# Interface mutations in a minibinder against a SnoaL-like protein

The target is a SnoaL-like protein from the Terrabacteria group, and the sequence shown may be a single domain of it.

Target sequence: MPTLTEAELALHRGDPGPREELWSHDDPVTLFGAVLTESGWGPVEASFRWLAERFSDVEAWSYEVVGAGASGDLGYVAGVEHTRVRVNGADPETYDLRVTAVYRREAGRWRQVHRHGDPLPQSDSARRQMRRMTEGRAGPEP

The site centres on an exposed β-strand, together with neighbouring strands and the target's N-terminal segment. A 74-residue minibinder meets it mainly through its first strand and second helix.

Starting design: SPGDPLVQFQRRPYIGPDGERRVRLVISKDDGRPVGVVKDPESPAELERALRANVPDIDPDDVMFLLFDFPRLV

This is the structural model for those sequences.
């Protein structure tokens, strides 16, 4: 069973396997991201492969835990994820996400069943430009 | 949840006596009231000991979950 750190480093090297192993394959599972709103293992697994195809050459990944809790077969962690990686072969870029993850204990192992990761608010200038480009849409979808 | 207590912690930064930023982990149970604090944690063993001491009925699997990626807590 990979750790979260191992799984995320692998994904950002282009290998979705360790993240697929960390997650439960038993519904319900869900994944929310900036352009992803997936429900069910099939769509979630497909999204991991889609992301892995776009990531390469991770230079840094870390997760700054803000809070965590557990009760029975359910646990959560909330924090800020810091990543530096190539996206679609471009020069490495650094970005931060607010990430909450939910885990379910299955057969004595903690498996991820939900991840919600969205960017921290960007600089005022970058956010103003994004609003202009989206032509009056109210903010990014959750 | 008798027998399955909700155990949580939060990172709470504070200013040390020399003006340096430091961290404490505030442990809470069930109703969210603090039950313990780990000041300036240096190892997973410190957090584990504090969890077991302040939540004597804590499930060992919950302890393992809460020690998740400990280096990121310091």
């Amino acid at each position: 069973m990979p750790t979260l750190t191992e799984a995320e480093l692998a994904l950002h090297r282009g290998d979705p396997g360790p993240r697929e192993e960390l997650w439960s394959h038993d519904d319900p599972v869900t994944l929310f991201g900036a352009v992803l709103t997936e429900s069910g293992w099939g769509p979630v697994e497909a999204s991991f492969r889609w992301l892995a195809e776009r990531f390469s050459d991770v230079e840094a990944w870390s997760y700054e835990v803000v809070g965590a809790g557990a009760s029975g077969d359910l646990g959560y962690v909330a924090g800020v994820e810091h990543t530096r990686v190539r996206v679609n072969g471009a020069d490495p870029e650094t970005y931060d996400l607010r990430v909450t993850a939910v885990y379910r204990r299955e057969a004595g192992r903690w498996r991820q069943v939900h991840r919600h990761g969205d960017p921290l608010p960007q600089s005022d200038s970058a956010r103003r430009q994004m609003r202009r480009m989206t032509e009056g849409r109210a903010g990014p979808e959750p | 949840s008798p027998g399955d207590p909700l155990v949580q912690f939060q990172r709470r930064p504070y200013i040390g006596p020399d003006g340096e930023r430091r961290v404490r982990l505030v442990i809470s149970k069930d109703d969210g009231r603090p039950v313990g604090v780990v000041k300036d944690p240096e190892s997973p063993a410190e957090l584990e000991r504090a969890l077991r001491a302040n939540v004597p009925d804590i499930d060992p699997d919950d302890v393992m979950f809460l020690l998740f990626d400990f280096p990121r807590l310091v």

All structures and binding outcomes here come from prediction, not measurement.

In the starting model, binder residues V7, F9 and R11 form backbone hydrogen bonds with target A70, A68 and V66, respectively. The binder helix lies alongside, with D59 and D61 forming salt bridges to target R105 near its beginning. Each trial mutates the incumbent, the best design so far, and is compared with it. Residues belong to the binder unless labelled as the target's.

## 1. Q8M+L66N

Predicted affinity falls sharply. In the incumbent, Q8 hydrogen-bonds to target Y76, and L66 on the helix covers target A68, G69 and A70. Methionine cannot replace that hydrogen bond, and asparagine brings a polar amide to a nonpolar patch. Either could matter, but the variant cannot be placed reliably on the target, so its contacts are unknown.

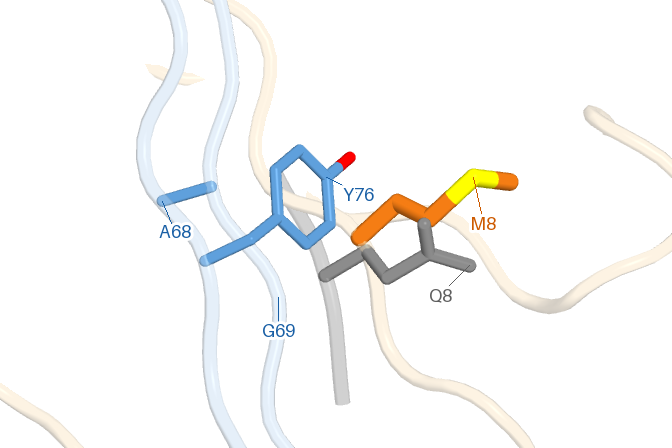
Q8M is shown near target A68, G69 and Y76, with the old side chain gray, the new one orange and target residues blue. These views use one predicted model apiece and draw its polar contacts as dashes; the text counts only contacts that most of the models share.

## 2. F65I+F68M

The modelled interface deteriorates markedly. The ring of F65 spans target G75, Y76, Y103 and W110, whereas isoleucine reaches only target Y103 and W110. One helical turn away, M68 keeps the contact with target L4 and adds target Y103. Reduced coverage at position 65 is the likelier cause, although the mutations are not separated.

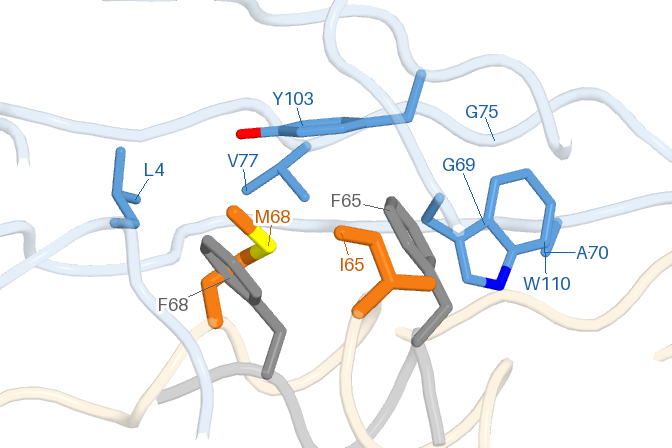
F65I+F68M is shown among target residues including L4, G75, Y103 and W110.

## 3. F68W

Predicted affinity is essentially unchanged. Phenylalanine at this helix position rests against target L4, while the larger indole meets target L22 and Y103 instead. One hydrophobic contact surface appears to be traded for another of similar value, and the starting design remains the incumbent.

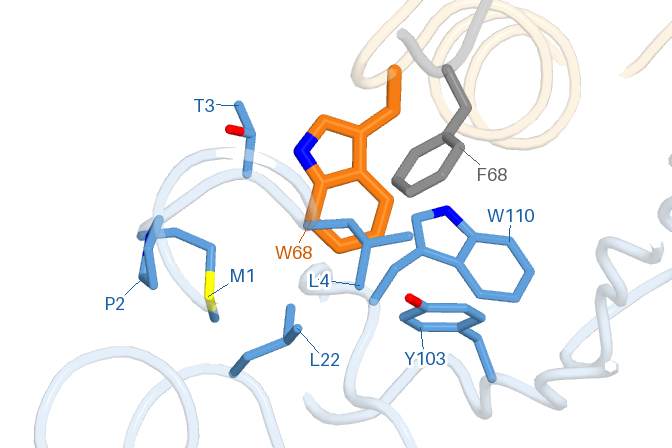
F68W is shown with nearby target residues, including L4, L22 and Y103.

## 4. F9E+L73W

This pair is predicted to impair binding severely. F9 on the strand lies against target V65 and A68, and L73 at the helix end also touches target V65. The variant yields no dependable bound arrangement. A carboxylate beside nonpolar residues and a bulky indole in the same area are both plausible liabilities.

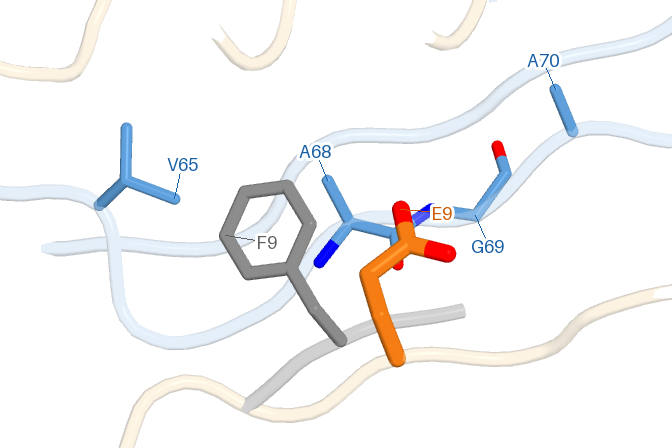
F9E is superimposed on the earlier design's pose, beside target V65, A68, G69 and A70.

## 5. L66K

The variant performs about as well as the incumbent in silico. Lysine gives up the leucine's contacts with target A68, G69 and A70 and only grazes target T3. The binder repositions: D62 gains a salt bridge to target R105, while those from D59 to target R105 and from R11 to target E64 disappear. The rearrangement may offset the lost packing, so this says little about charge in the original pose. L66 is retained.

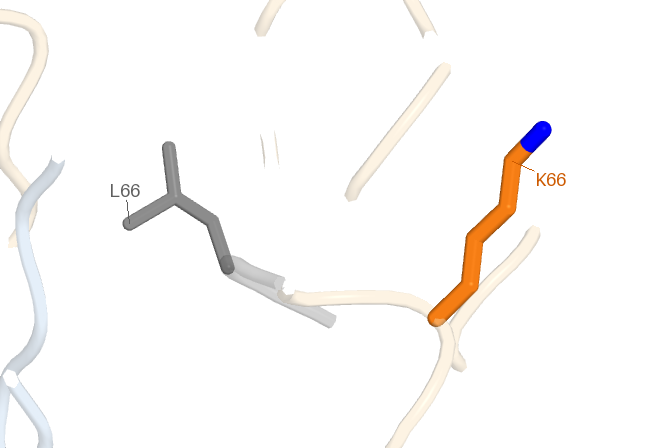
L66K is shown with the old binder overlaid on the new pose, with no target residue near enough to draw.

## 6. F9V+L73M

Predicted affinity rises, and the variant becomes the incumbent. V9 preserves the backbone hydrogen bond to target A68 but loses the ring's packing against target V65 and A68. M73 touches target V65 as leucine does. Elsewhere, R11, D69 and R72 gain contact with target E64, V77 and L4, respectively, while D69 loses its hydrogen bond to target T5. A smaller strand residue and a flexible methionine may let the binder settle better, but neither can be credited alone.

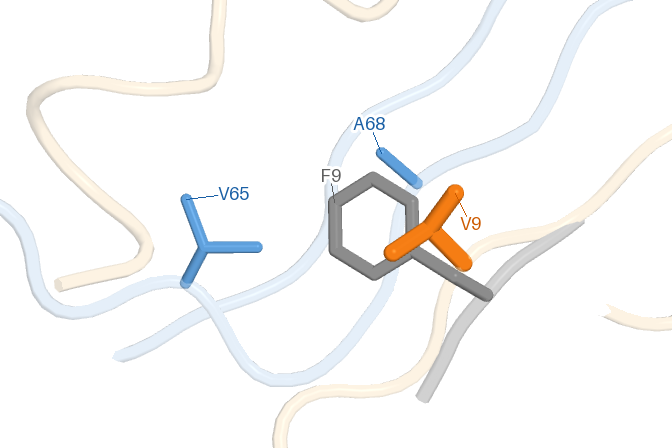
F9V is shown next to target V65 and A68.

## 7. P5Q+Q10E

No appreciable change in affinity is predicted. In the N-terminal loop, Q5 makes a backbone hydrogen bond to target S71, which proline only brushes, but D4 loses contact with target G72. Position 10 stays at the fringe of target V66 and G67 with either side chain. Both positions seem peripheral, and neither mutation is kept.

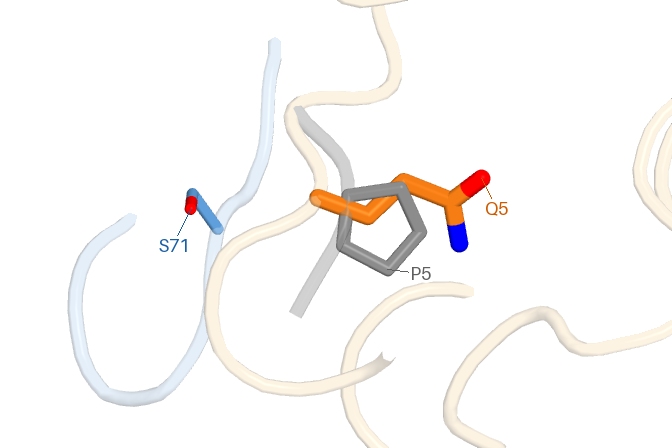
P5Q is shown beside target S71.

## 8. L66F+R72H

The variant outperforms the incumbent in silico and replaces it. L66 covers target A68 and G69 at this stage, and phenylalanine extends the coverage to target A70. Such small residues offer a flat surface that could suit a ring. H72 retains the contact with target Y63 and the backbone hydrogen bond to target V65, exchanging arginine's interactions with target L4 and T5 for contact with target W61. Either new ring could contribute.

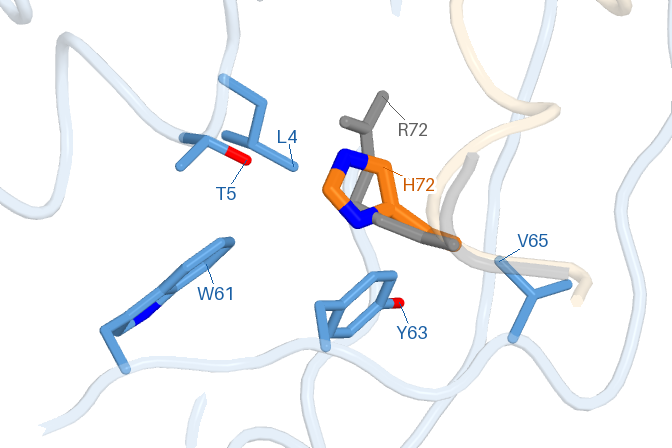
R72H is shown with target L4, T5, W61, Y63 and V65.

## 9. P5T+F66V

These mutations are expected to reduce affinity. Threonine, like proline, only skims target A70 and S71. Valine at position 66 has no persistent contact, leaving the patch at target A68, G69 and A70 without its ring. That loss probably dominates, despite a new backbone hydrogen bond between G3 and target G72. The salt bridge from D59 to target R105 also disappears.

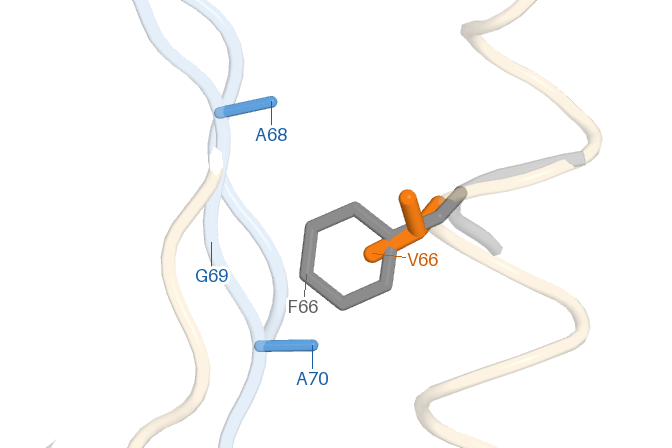
F66V is shown over target A68, G69 and A70.

## 10. D61N+F66V

The variant underperforms in silico. N61 keeps its contact with target R105 and its backbone hydrogen bond to target W110, but a neutral amide cannot form aspartate's salt bridge. Valine again fails to engage the target strand. Because F66V also accompanies the decline in trial 9, any separate cost of removing the charge remains uncertain.

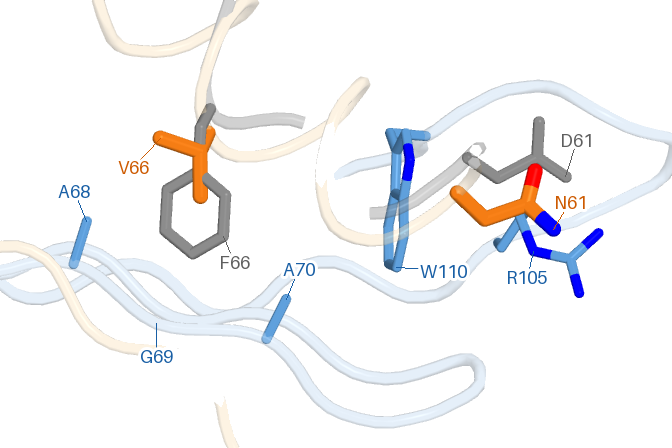
D61N+F66V is shown with target A68, G69, A70, R105 and W110.

## 11. V9W

Predicted affinity falls steeply. Tryptophan keeps the backbone pairing with target A68 and adds side-chain contact with target V65 and A68. However, H72 loses both its contact with target Y63 and its backbone hydrogen bond to target V65. The indole may crowd the helix end away from the target, so that local packing comes at a greater cost nearby.

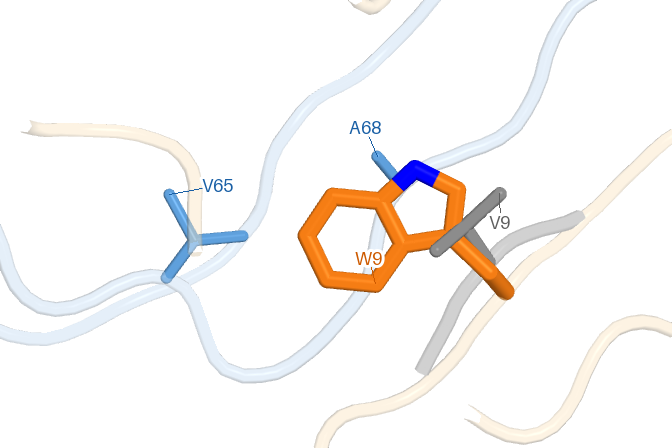
V9W is shown against target V65 and A68.

## 12. D62V

This mutation is predicted to improve binding and is carried forward. Aspartate at this helix position lies against target A70, whereas valine makes only glancing contact with target A70, G72 and W110. F65 gains target V77, while F66 loses target A70 and F68 loses target Y103. The contacts alone do not explain the gain. One possibility is that valine avoids the cost of partly burying a carboxylate beside nonpolar groups.

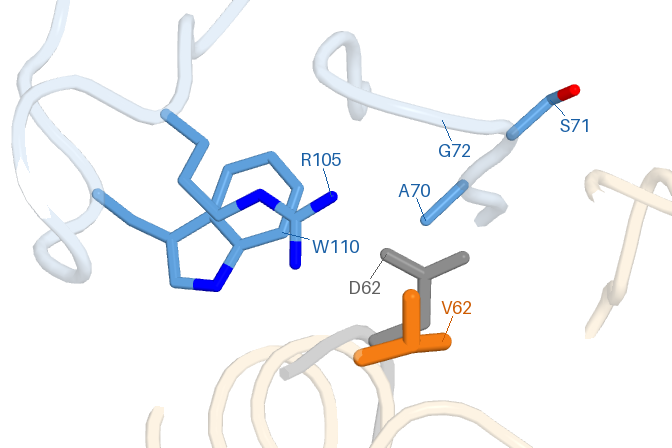
D62V is shown near target A70, S71, G72, R105 and W110.

## 13. F65R

The modelled interface deteriorates severely. In the incumbent, F65 occupies a largely hydrophobic pocket formed by target A70, G75, Y76, V77, Y103 and W110. Arginine holds no stable contact, the binder shifts, and D59 loses its salt bridge to target R105. A charged guanidinium group appears poorly suited to this pocket.

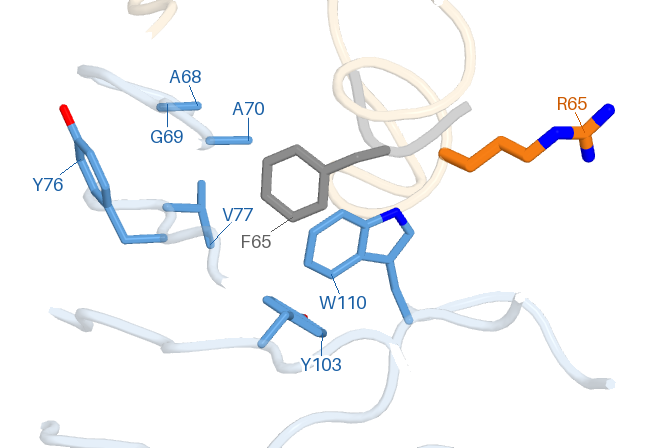
F65R is shown among target residues including A70, Y76, V77, Y103 and W110.

## 14. R11W+M73I

Predicted affinity falls. W11 maintains the backbone pairing with target V66 and broadens arginine's contact with target V65 to the whole stretch through target A68. I73 still touches target V65. H72, however, loses target W61 and its backbone hydrogen bond to target V65. As in trial 11, bulk on the strand may displace the helix end, although β-branching at position 73 could also be responsible.

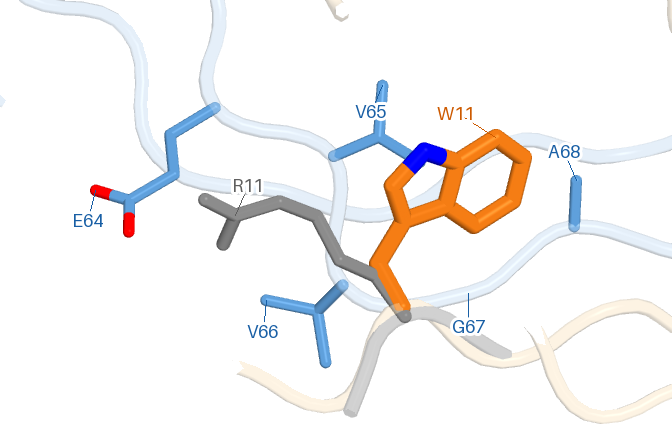
R11W is shown along target E64, V65, V66, G67 and A68.

## 15. D4S+F65T

The pair is expected to reduce affinity greatly. S4 preserves the loop's backbone hydrogen bond to target S71 but loses contact with target G72. T65 touches and hydrogen-bonds to target W110, leaving the rest of the phenylalanine's pocket unfilled. Given the other results at position 65, the missing ring is the more probable cause.

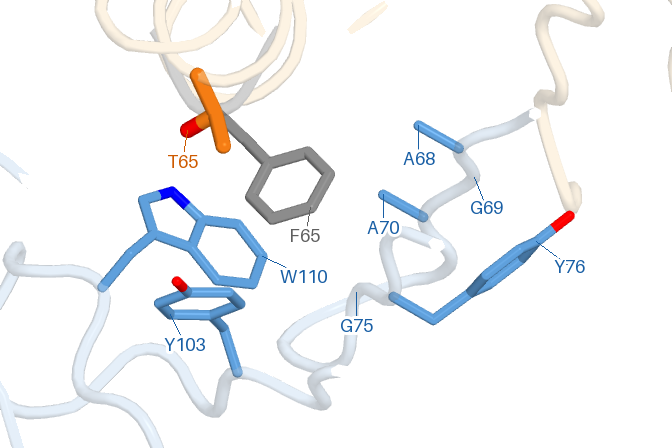
F65T is shown with target residues including A70, G75, Y76, Y103 and W110.

## 16. F66T

The variant underperforms by a wide margin in silico. F66 lies over target A68 and G69, while threonine makes no lasting contact, and neighbouring F65 loses target A70 and V77. A short, β-branched side chain may both uncover the strand and loosen the seating of F65. This agrees with the valine variants, whereas the tolerated lysine is longer and comes with a different pose.

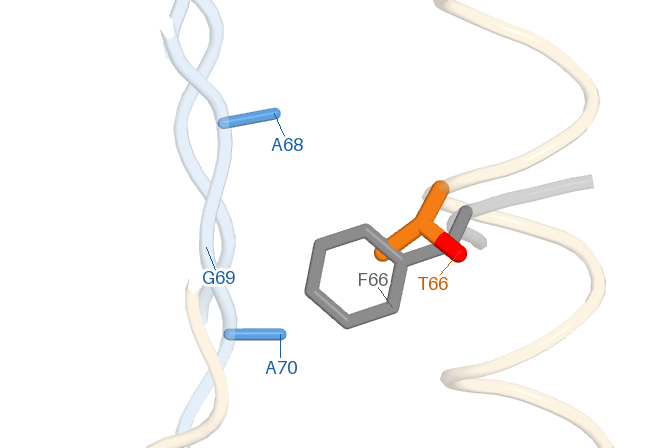
F66T is shown above target A68, G69 and A70.

## 17. P5V+V7I

Predicted affinity holds steady. V5 remains at the margin of target A70 and S71, and I7 makes the same backbone hydrogen bond to target A70 as valine. Both valine and isoleucine favor strands, which may explain the tolerance at position 7. The incumbent is retained.

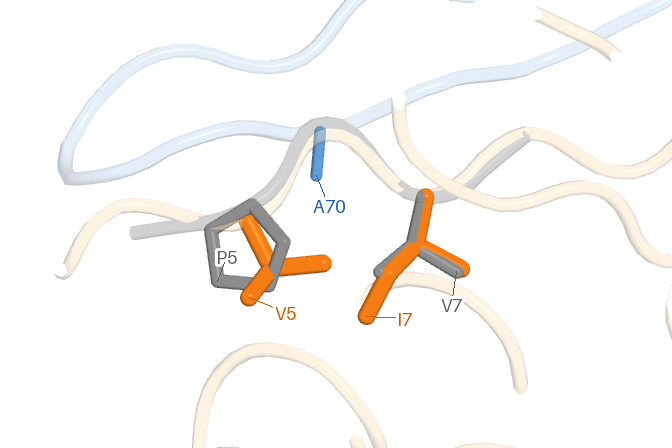
P5V+V7I is shown near target A70.

## 18. F68S

The variant is roughly level with the incumbent in silico and is not adopted. Serine loses the ring's contact with target L4 and finds no regular partner, while F66 regains target A70. Since tryptophan is also neutral here, position 68 appears to contribute little.

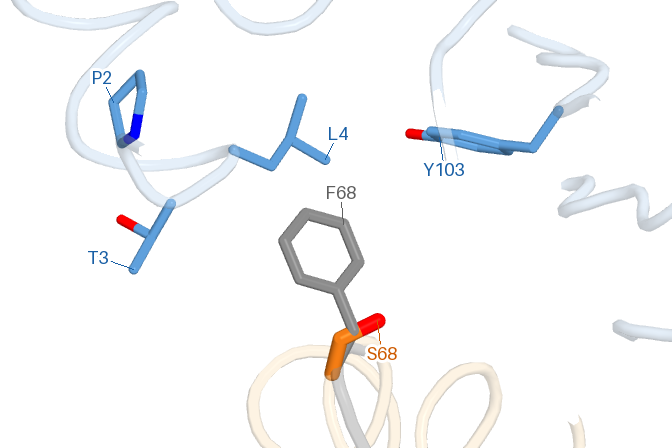
F68S is shown with target P2, T3, L4 and Y103.

## Final design and target preferences

The best design is that of trial 12, which carries F9V+D62V+L66F+R72H+L73M. It far outperforms the starting design in silico, and its interface is predicted with confidence.

Final design: SPGDPLVQVQRRPYIGPDGERRVRLVISKDDGRPVGVVKDPESPAELERALRANVPDIDPDVVMFFLFDFPHMV

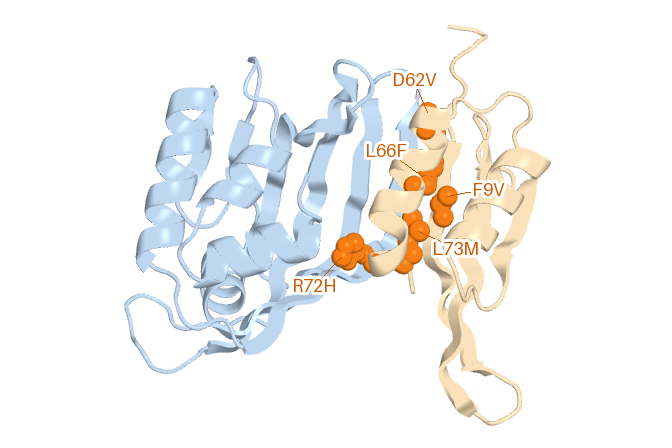
The final complex is shown with the target pale blue, the binder pale orange and side chains that differ from the start as orange spheres.

The predictions favor a binder that pairs a strand with the target's exposed strand and lays a hydrophobic helix face beside it. Positions 7, 9 and 11 supply the backbone hydrogen bonds. Position 65 appears to be the main anchor, with phenylalanine filling the pocket beside target Y103 and W110. Position 66 is best served by a large nonpolar residue over target A68 and G69, and position 62 by valine rather than aspartate.

A compact valine at position 9, histidine at 72 and methionine at 73 belong to favored combinations, although their individual effects are unresolved. The best model also retains the hydrogen bond from Q8 to target Y76 and the acidic D59 and D61 opposite target R105, none of which is tested alone. Positions 5, 10 and 68 appear permissive.

The predictions argue against smaller or charged replacements at position 65 and short β-branched residues at 66. They also disfavor tryptophan at position 9, and possibly at 11, where added strand contacts coincide with the loss of the backbone hydrogen bond between H72 and target V65.